# Shaping a nanobody against a Brachyspira sensor histidine kinase

The target is a sensor histidine kinase from Brachyspira, and the sequence here may be just one domain of it.

Target sequence: MLIILTKNSFFIIEKPVRIYKASINGTLIKNYNLIIEDDQRHKFFILSSDCLDTIDRGYITICDRIKWNIKSKSPDPFIDFTNYEEGKQ

The binder is a nanobody (VHH) of 118 residues.

Starting sequence: QVQLQESGGGLVQAGGSLRLSCAASGTTFDAVFSGWYRQAPGKERELVAGIFSDGRLYYADSVKSRFTISRDNAKNTVYLQMNSLKPEDTAVYYCAASFRGNPRYHYWGQGTQVTVSS

Structure prediction before any mutation:
Amino acid sequence: MLIILTKNSFFIIEKPVRIYKASINGTLIKNYNLIIEDDQRHKFFILSSDCLDTIDRGYITICDRIKWNIKSKSPDPFIDFTNYEEGKQ
Amino acid sequence: QVQLQESGGGLVQAGGSLRLSCAASGTTFDAVFSGWYRQAPGKERELVAGIFSDGRLYYADSVKSRFTISRDNAKNTVYLQMNSLKPEDTAVYYCAASFRGNPRYHYWGQGTQVTVSS
């Protein structure tokens, strides 16, 4: 389980199976999304930014937390992205 | 049918206190997350305080030590005790929750106005 807080929302993802980055625009690279998919094919749009570095940092944070939680005796579902509001270039 | 109802907002002078309440109906208040957001005019909504199912508490830096979130399971109610209020705390305060039966779905209250005059 992951509990992810952003400035404007919260996400509760019981069984995340896939984390990926995607462009929103098919013709113009305007924004990037950080997306988590669960075991029931629900998609959670966690962050949106025109700055790929912001999305890359969020991606690494989530992947590292999942790796930690799989191996840890004290897993921590909490991820705080409330400071990601300004993910503009 | 789950509903969240805020109460306890109002007008108060700087340095004063208010206690907000959020009552849940239509479910046992067994939330994975419950908390308070606020939105000031012309600003984005921001997370103020939260309680997680494991008992962890969250507070925004701007309200630490002044605000206290708590829950009364017998009353299906979440409280926000707001002390030492400042004009910068003026906003509409929203209760929000997600529950174990469908934790993806976010329930929101209608909001209660808090106005802090100097």

The site spans the target's strand residues Ile3, Leu5, Phe10, Ile12, His42, Phe44, Phe78 and Asp80, with loop residues Thr6 to Ser9, Glu14, Pro75, Pro77 and Thr82. Numbering runs sequentially along each chain and follows no antibody scheme.

Every structure and binding effect here is computed, and none is measured. Each variant is compared with the parent sequence, meaning the best design up to that point.

## 1. Tyr58→Arg and His106→Leu

Are Tyr58→Arg in CDR2 and His106→Leu in CDR3 predicted to improve binding, or are they a liability?

They are a predicted liability. In the parent, Tyr58 hydrogen-bonds to the target's Thr82, while His106 rests against the target's Phe10 and bonds to its backbone. The variant has no reliable pose. Losing either ring or its polar contact could be responsible.

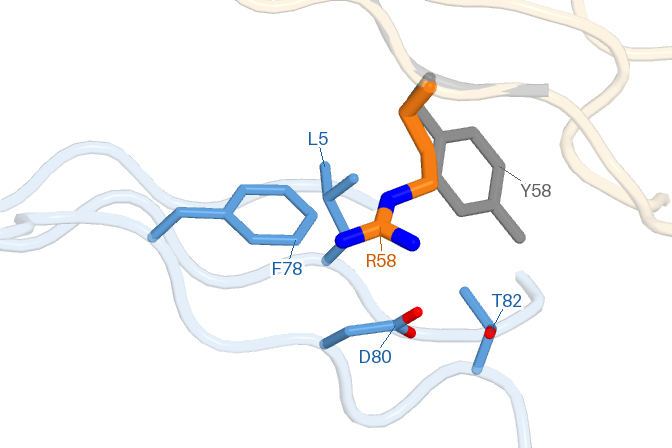
Tyr58→Arg, laid onto the parent's pose near target Phe78, Asp80 and Thr82, with the old side chain gray, the new one orange and target residues blue. These views use one predicted model apiece and draw its polar contacts as dashes; the description keeps to bonds found in a majority of the models.

## 2. Phe52→Leu

How would you categorise Phe52→Leu in CDR2: affinity-enhancing, affinity-reducing or affinity-neutral?

Affinity-enhancing, by prediction. Phenylalanine lies against the target's Ile3, Leu5 and Phe78, and leucine keeps the Leu5 and Phe78 contacts. Giving up Ile3 does not explain a gain, but a smaller, more flexible hydrophobic group may settle better into this patch. Leu52 enters the parent sequence.

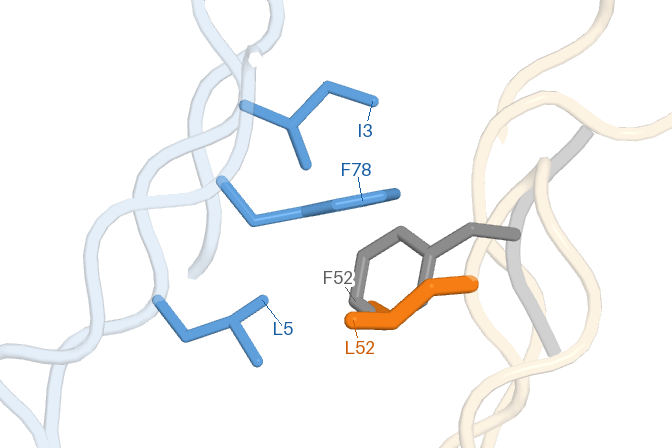
Phe52→Leu beside target Ile3, Leu5 and Phe78.

## 3. His106→Tyr

His106→Tyr in CDR3: keep or toss, binding-wise?

Either, since predicted binding is about the same. Tyrosine still touches the target's Phe10 and reaches Phe11, while the hydrogen bond moves from the target backbone at Phe10 to that at Ile12. The binder's Arg104 loses touch with the target's Phe44. Gains and losses seem to cancel, and His106 stays.

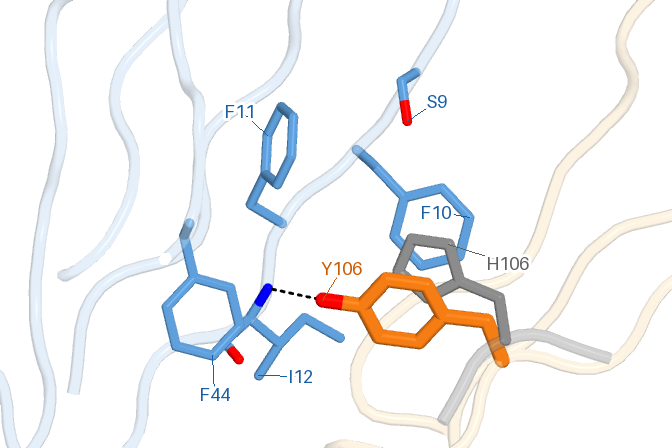
His106→Tyr near target Phe10, Phe11, Ile12 and Phe44.

## 4. Arg56→Gln and Ser98→Lys

What would you expect Arg56→Gln in CDR2 and Ser98→Lys in CDR3 to do to binding strength, if anything?

Probably weaken it greatly. The parent's Arg56 forms a salt bridge with the target's Asp76 and leans on Phe78, while its Ser98 sits against the target's Phe10. No dependable pose emerges for the variant. Glutamine cannot form that salt bridge, and lysine may be too long for serine's place, so either could be at fault.

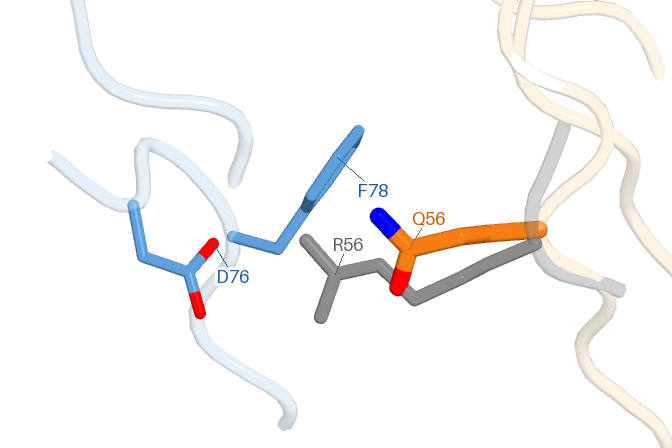
Arg56→Gln, laid onto the parent's pose near target Asp76 and Phe78.

## 5. Phe33→Tyr and Asp54→Met

Do Phe33→Tyr in CDR1 and Asp54→Met in CDR2 help predicted binding, or hurt it?

Neither; they are predicted to be neutral. Tyrosine covers the target's Leu5 and Phe10 as phenylalanine does, suggesting that the shared ring is what matters. Met54 lacks aspartate's contact with the target's Phe78, and the binder's Val32 leaves the target's Ile3, at no apparent net cost. The parent is unchanged.

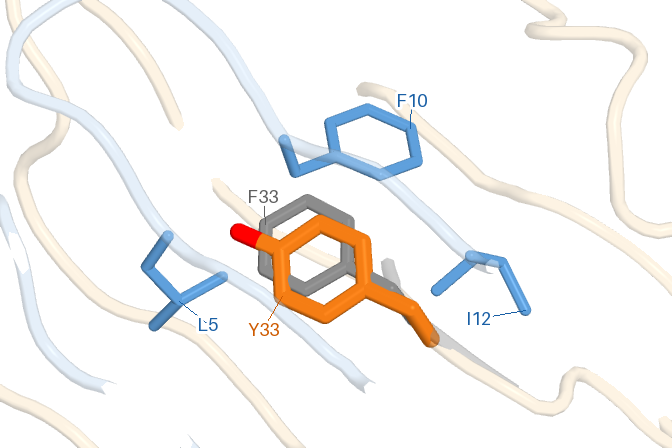
Phe33→Tyr beside target Leu5, Phe10 and Ile12.

## 6. Ser98→His and His106→Trp

Are Ser98→His and His106→Trp, both in CDR3, affinity-enhancing, affinity-reducing or affinity-neutral?

Affinity-reducing, in the prediction. Both parent residues touch the target's Phe10, and His106 also bonds to its backbone. With both enlarged, the nanobody finds no convincing pose. Crowding around Phe10 is plausible, though the pair does not reveal which substitution matters more.

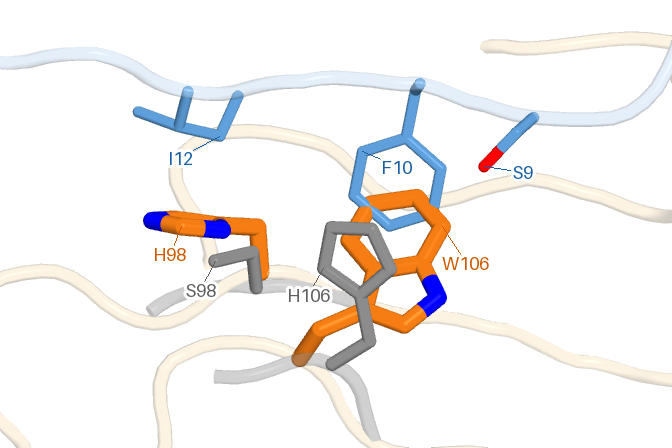
Ser98→His and His106→Trp, laid onto the parent's pose near target Ser9, Phe10 and Ile12.

## 7. Pro103→Asp

For binding, is Pro103→Asp in CDR3 one to keep or to toss?

Toss; predicted binding worsens. Proline nestles against the target's Ile12 and Glu14. Aspartate still touches Ile12 but brings a negative charge close to Glu14. Repulsion is the likely cost, along with a poorer match to the nonpolar isoleucine.

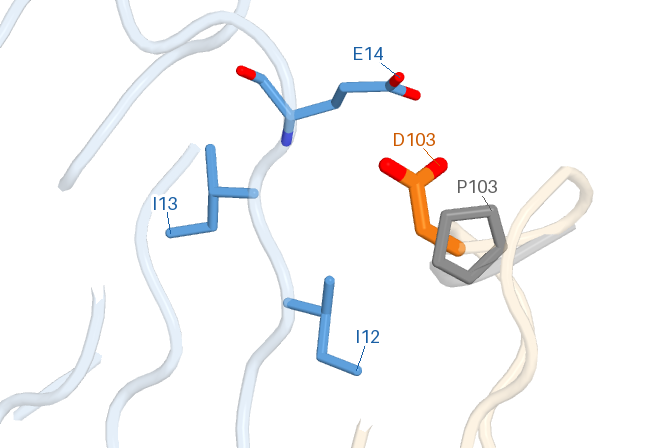
Pro103→Asp beside target Ile12 and Glu14.

## 8. Ser98→Leu

What is Ser98→Leu in CDR3 likely to do to the strength of binding?

Probably weaken it. Leucine might seem a natural partner for the target's Phe10, which serine touches, yet the variant cannot be docked with confidence. Because this substitution comes alone, it suggests that space at position 98 is tight, which may also contribute to the lysine and histidine results.

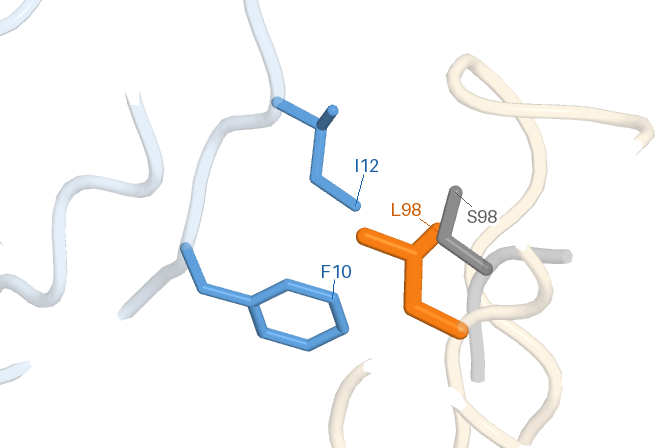
Ser98→Leu near target Phe10 and Ile12.

## 9. Leu52→Trp

Should Leu52→Trp in CDR2 improve binding, or prove a liability?

It is predicted to be a serious liability. Leucine fits against the target's Leu5 and Phe78, whereas tryptophan yields no trustworthy pose. As leucine also outperforms phenylalanine, the patch seems to have limited room for rigid rings.

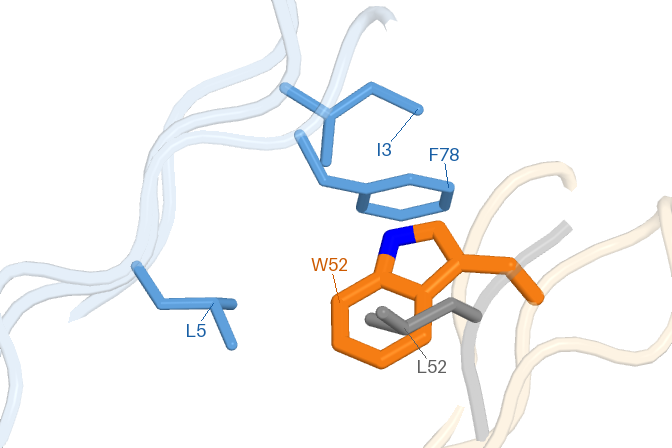
Leu52→Trp near target Ile3, Leu5 and Phe78.

## 10. Val32→Trp and Leu52→Tyr

Would you class Val32→Trp in CDR1 with Leu52→Tyr in CDR2 as enhancing, reducing or neutral for affinity?

Predicted to be affinity-reducing. Trp32 keeps valine's contacts with the target's Ile3 and Ile12 and adds Met1. Tyr52 meets the target's Leu5 and Phe78 as leucine does, and the binder's Glu46 gains contact with the target's Lys7. These contacts do not explain the decline. A ring at position 52 may again fit poorly, but Trp32 could also be responsible.

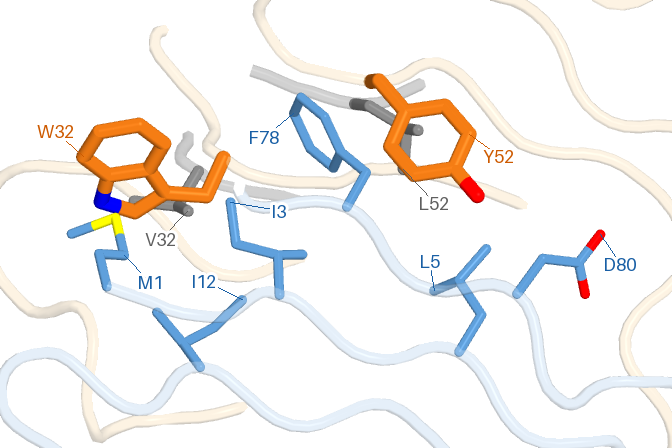
Val32→Trp and Leu52→Tyr near target Met1, Ile3, Leu5, Ile12 and Phe78.

## 11. Phe33→Val and Arg56→Val

Phe33→Val in CDR1 with Arg56→Val in CDR2: keep or toss?

Toss; predicted binding worsens sharply. The parent's Phe33 covers the target's Leu5 and Phe10, and its Arg56 pairs with the target's Asp76 and touches Phe78. The variant has no settled pose. Valine probably lacks the reach for either job and has no charge for the salt bridge, but the two effects cannot be separated.

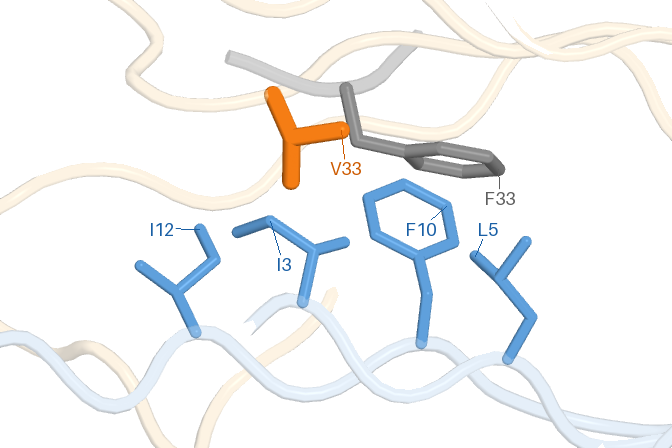
Phe33→Val near target Ile3, Leu5, Phe10 and Ile12.

## 12. Leu57→Thr and Pro103→Leu

What effect on binding would you expect from Leu57→Thr in CDR2 and Pro103→Leu in CDR3?

Probably stronger binding. Leu57 has no lasting target contact, and threonine only grazes the target's Phe78. Leu103 meets the target's Ile12 and Glu14, as proline does, and may cover them more fully.

Elsewhere, the binder's Tyr58 gains contact with the target's Asp80, while its Val32 and Arg56 leave the target's Ile3 and Phe78, respectively. Neither substitution can take sole credit, and both enter the parent sequence.

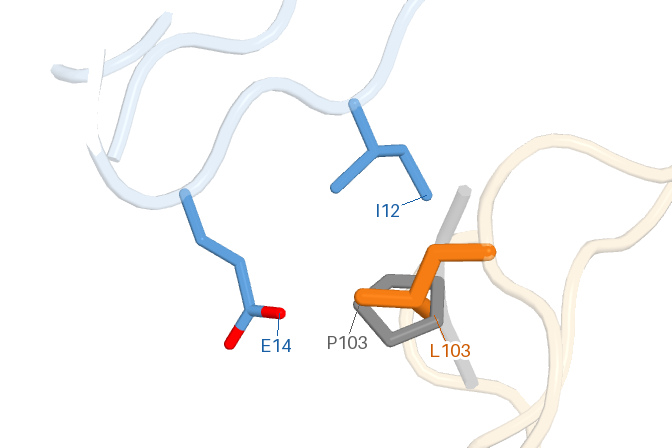
Pro103→Leu beside target Ile12 and Glu14.

## 13. Arg104→Met

Is Arg104→Met in CDR3 an expected improvement to binding, or a liability?

Neither; it is neutral in the prediction. Methionine lies against the target's His42 and Phe44 just as arginine does. This suggests that a long, flexible chain matters more here than a positive charge. Arg104 stays.

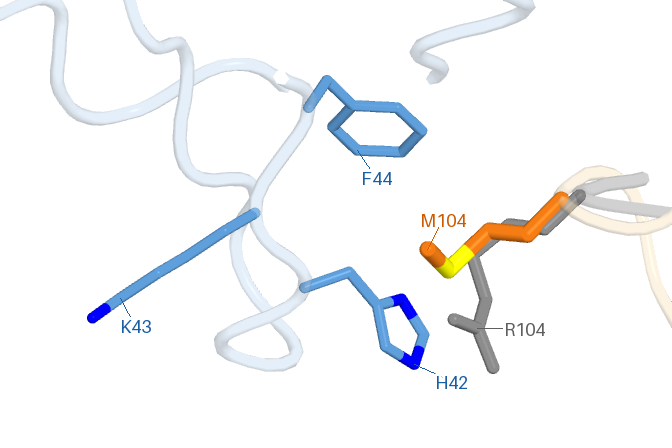
Arg104→Met beside target His42 and Phe44.

## 14. His106→Tyr

In the current parent, is His106→Tyr in CDR3 affinity-enhancing, affinity-reducing or affinity-neutral?

Affinity-reducing, as computed. Histidine now hydrogen-bonds to the target's Ser9 as well as the Phe10 backbone. Tyrosine stays against Phe10 but trades those bonds for one to the target's Ile12 backbone, while the binder's Val32 regains the target's Ile3. The same substitution is neutral in variant 3, perhaps because histidine has no Ser9 bond to lose there.

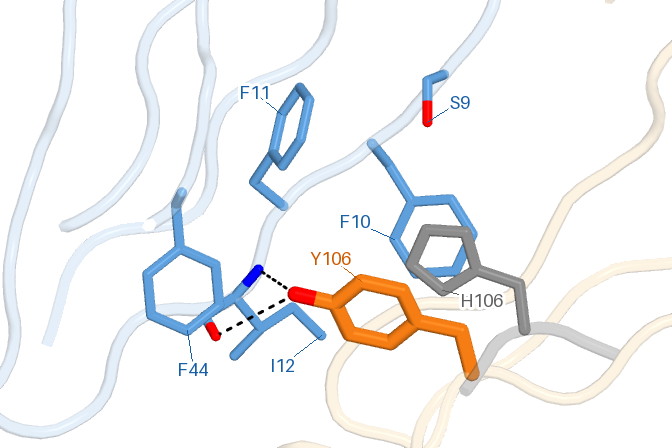
His106→Tyr near target Ser9, Phe10 and Ile12.

## 15. Phe33→Arg and Ser98→Asn

With binding in mind, would you keep or toss Phe33→Arg in CDR1 and Ser98→Asn in CDR3?

Toss them; predicted binding is far worse. The parent's Phe33 now spans the target's Ile3, Leu5, Phe10, Ile12 and Phe78, with its Ser98 also against Phe10. No credible pose is found for the variant. Burying a charge in that hydrophobic cluster is probably costly, and asparagine may add crowding.

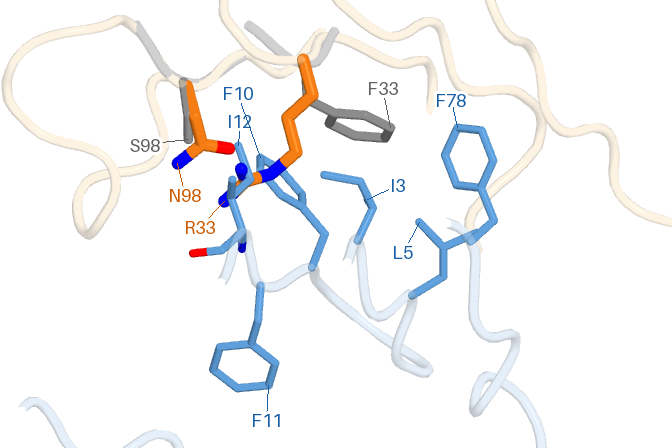
Phe33→Arg and Ser98→Asn, laid onto the parent's pose near target Ile3, Leu5, Phe10, Ile12 and Phe78.

## 16. Asp54→Glu and His106→Lys

How would you expect Asp54→Glu in CDR2 and His106→Lys in CDR3 to change binding, if at all?

Probably hardly at all. Neither acidic residue at position 54 holds a steady target contact. Lysine reproduces histidine's bonds to the target's Ser9 and Phe10 backbone and still lies on Phe10, so a ring appears unnecessary.

The binder's Val32, Arg56 and Ala96 pick up the target's Ile3, Phe78 and Phe10, respectively, while its Ser98 loses Phe10. The parent is retained.

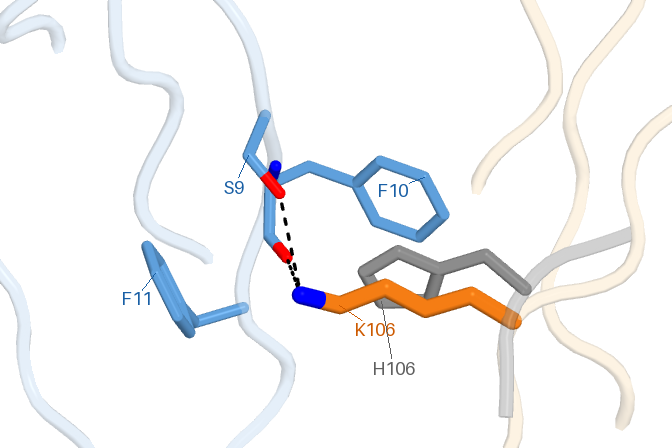
His106→Lys near target Ser9, Phe10 and Phe11.

## 17. Ser98→Ala and His106→Asn

Are Ser98→Ala and His106→Asn, both in CDR3, predicted to improve binding, or to be a liability?

They improve predicted binding greatly. Alanine keeps serine's contact with the target's Phe10 and adds Ile12. Asparagine gives up histidine's bond to the target's Ser9 but still touches Phe10 and bonds to its backbone, so the Ser9 bond is not indispensable.

The binder's Tyr37 gains a bond to the target's Thr6 backbone and contact with Lys7, while packing less against Ser9. Its Ala96 reaches the target's Phe10, its Val32 leaves the target's Ile12, and its Arg45 loses a bond to the target's Asn8 backbone. Compact side chains may let the nanobody seat more snugly, though their shares of the gain are unknown. Both enter the parent sequence.

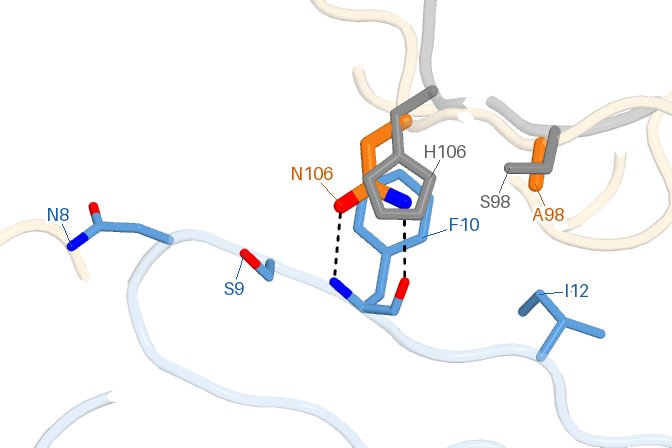
Ser98→Ala and His106→Asn near target Asn8, Ser9, Phe10 and Ile12.

## 18. Leu52→Arg

Where does Leu52→Arg in CDR2 belong: affinity-enhancing, affinity-reducing or affinity-neutral?

Strongly affinity-reducing, by prediction. Leucine here touches the target's Ile3, Pro77 and Phe78. Arginine keeps only Phe78 and forms a salt bridge with the target's Asp76.

The binder's Phe33 loses the target's Ile3 and Ile12. Its Tyr37 swaps the bond to the target's Thr6 backbone for contact with Asn8 and Ser9, and its Glu44 bonds to that same Asn8. The new polar links apparently cannot repay the lost hydrophobic packing.

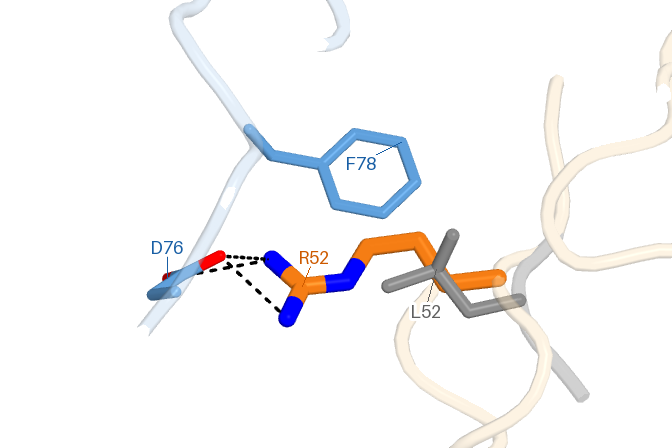
Leu52→Arg near target Asp76 and Phe78, with the parent laid onto the variant's pose.

## 19. Thr57→Leu and Leu103→Pro

Thr57→Leu in CDR2 with Leu103→Pro in CDR3: keep or toss, binding-wise?

Toss; predicted binding drops steeply. This pair reverses variant 12. Leu57 loses threonine's faint touch on the target's Phe78, while Pro103 meets the target's Ile12 and Glu14 as leucine does.

The bigger change is elsewhere, as the binder's Phe33 loses the target's Ile3, Ile12 and Phe78. Its Val32 takes up the two isoleucines, and its Tyr37 touches the target's Asn8. Thr57, Leu103 or both may therefore help seat Phe33.

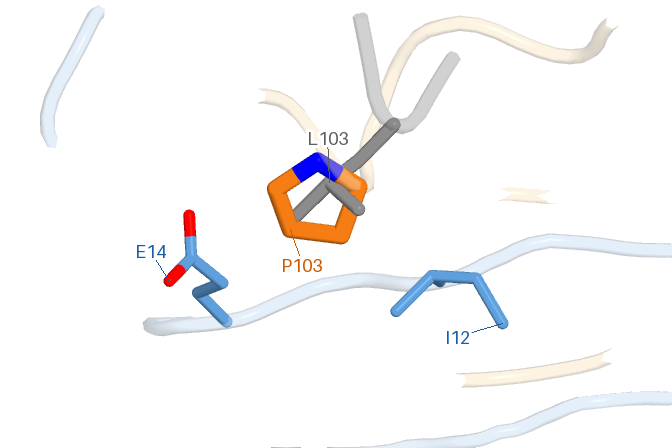
Leu103→Pro beside target Ile12 and Glu14.

## What this target wants

The best design is variant 17, which carries Phe52→Leu, Leu57→Thr, Ser98→Ala, Pro103→Leu and His106→Asn. It is predicted to bind far better than the starting sequence, with a confidently modelled interface.

Final sequence: QVQLQESGGGLVQAGGSLRLSCAASGTTFDAVFSGWYRQAPGKERELVAGILSDGRTYYADSVKSRFTISRDNAKNTVYLQMNSLKPEDTAVYYCAAAFRGNLRYNYWGQGTQVTVSS

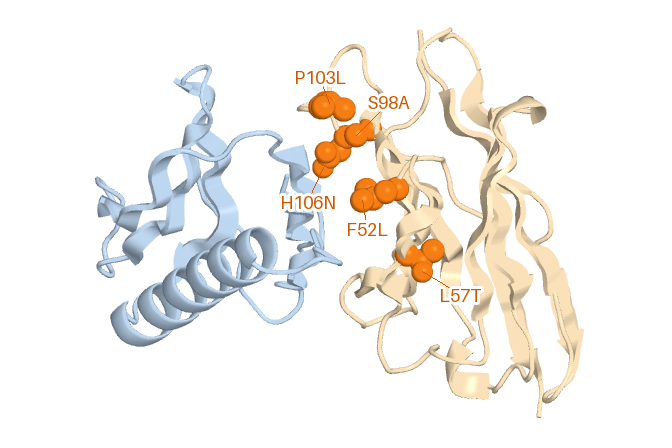
The whole final complex, with the target pale blue, the binder pale orange and side chains that differ from the start as orange spheres.

The predictions favor close coverage of the target's hydrophobic Ile3, Leu5, Phe10, Ile12 and Phe78. At binder position 33 they favor an aromatic ring, which spans that cluster, and at position 52 a medium-sized aliphatic chain such as leucine. Beside the target's Phe10, they favor a tiny residue at binder position 98 paired with a compact polar one at 106. Binder Leu103 and Thr57 are favored together, while position 104 accepts arginine or methionine against the target's His42 and Phe44.

Polar contacts surround this core in the final model. The binder's Tyr37 bonds to the target backbone at Thr6 and Ser9, its Arg56 to the target backbone at Pro75, and its Tyr58 to the target's Asp80. Binder Glu44 and Arg100 form salt bridges with target Lys7 and Glu14, respectively. None of these is tested in isolation.

On the binder, the predictions disfavor rings or arginine at position 52, bulk at 98 and a negative charge at 103. Variants that put valine or arginine at 33 also fare badly, though always alongside another substitution. Throughout, a snug hydrophobic fit appears to count for more than simply adding contacts.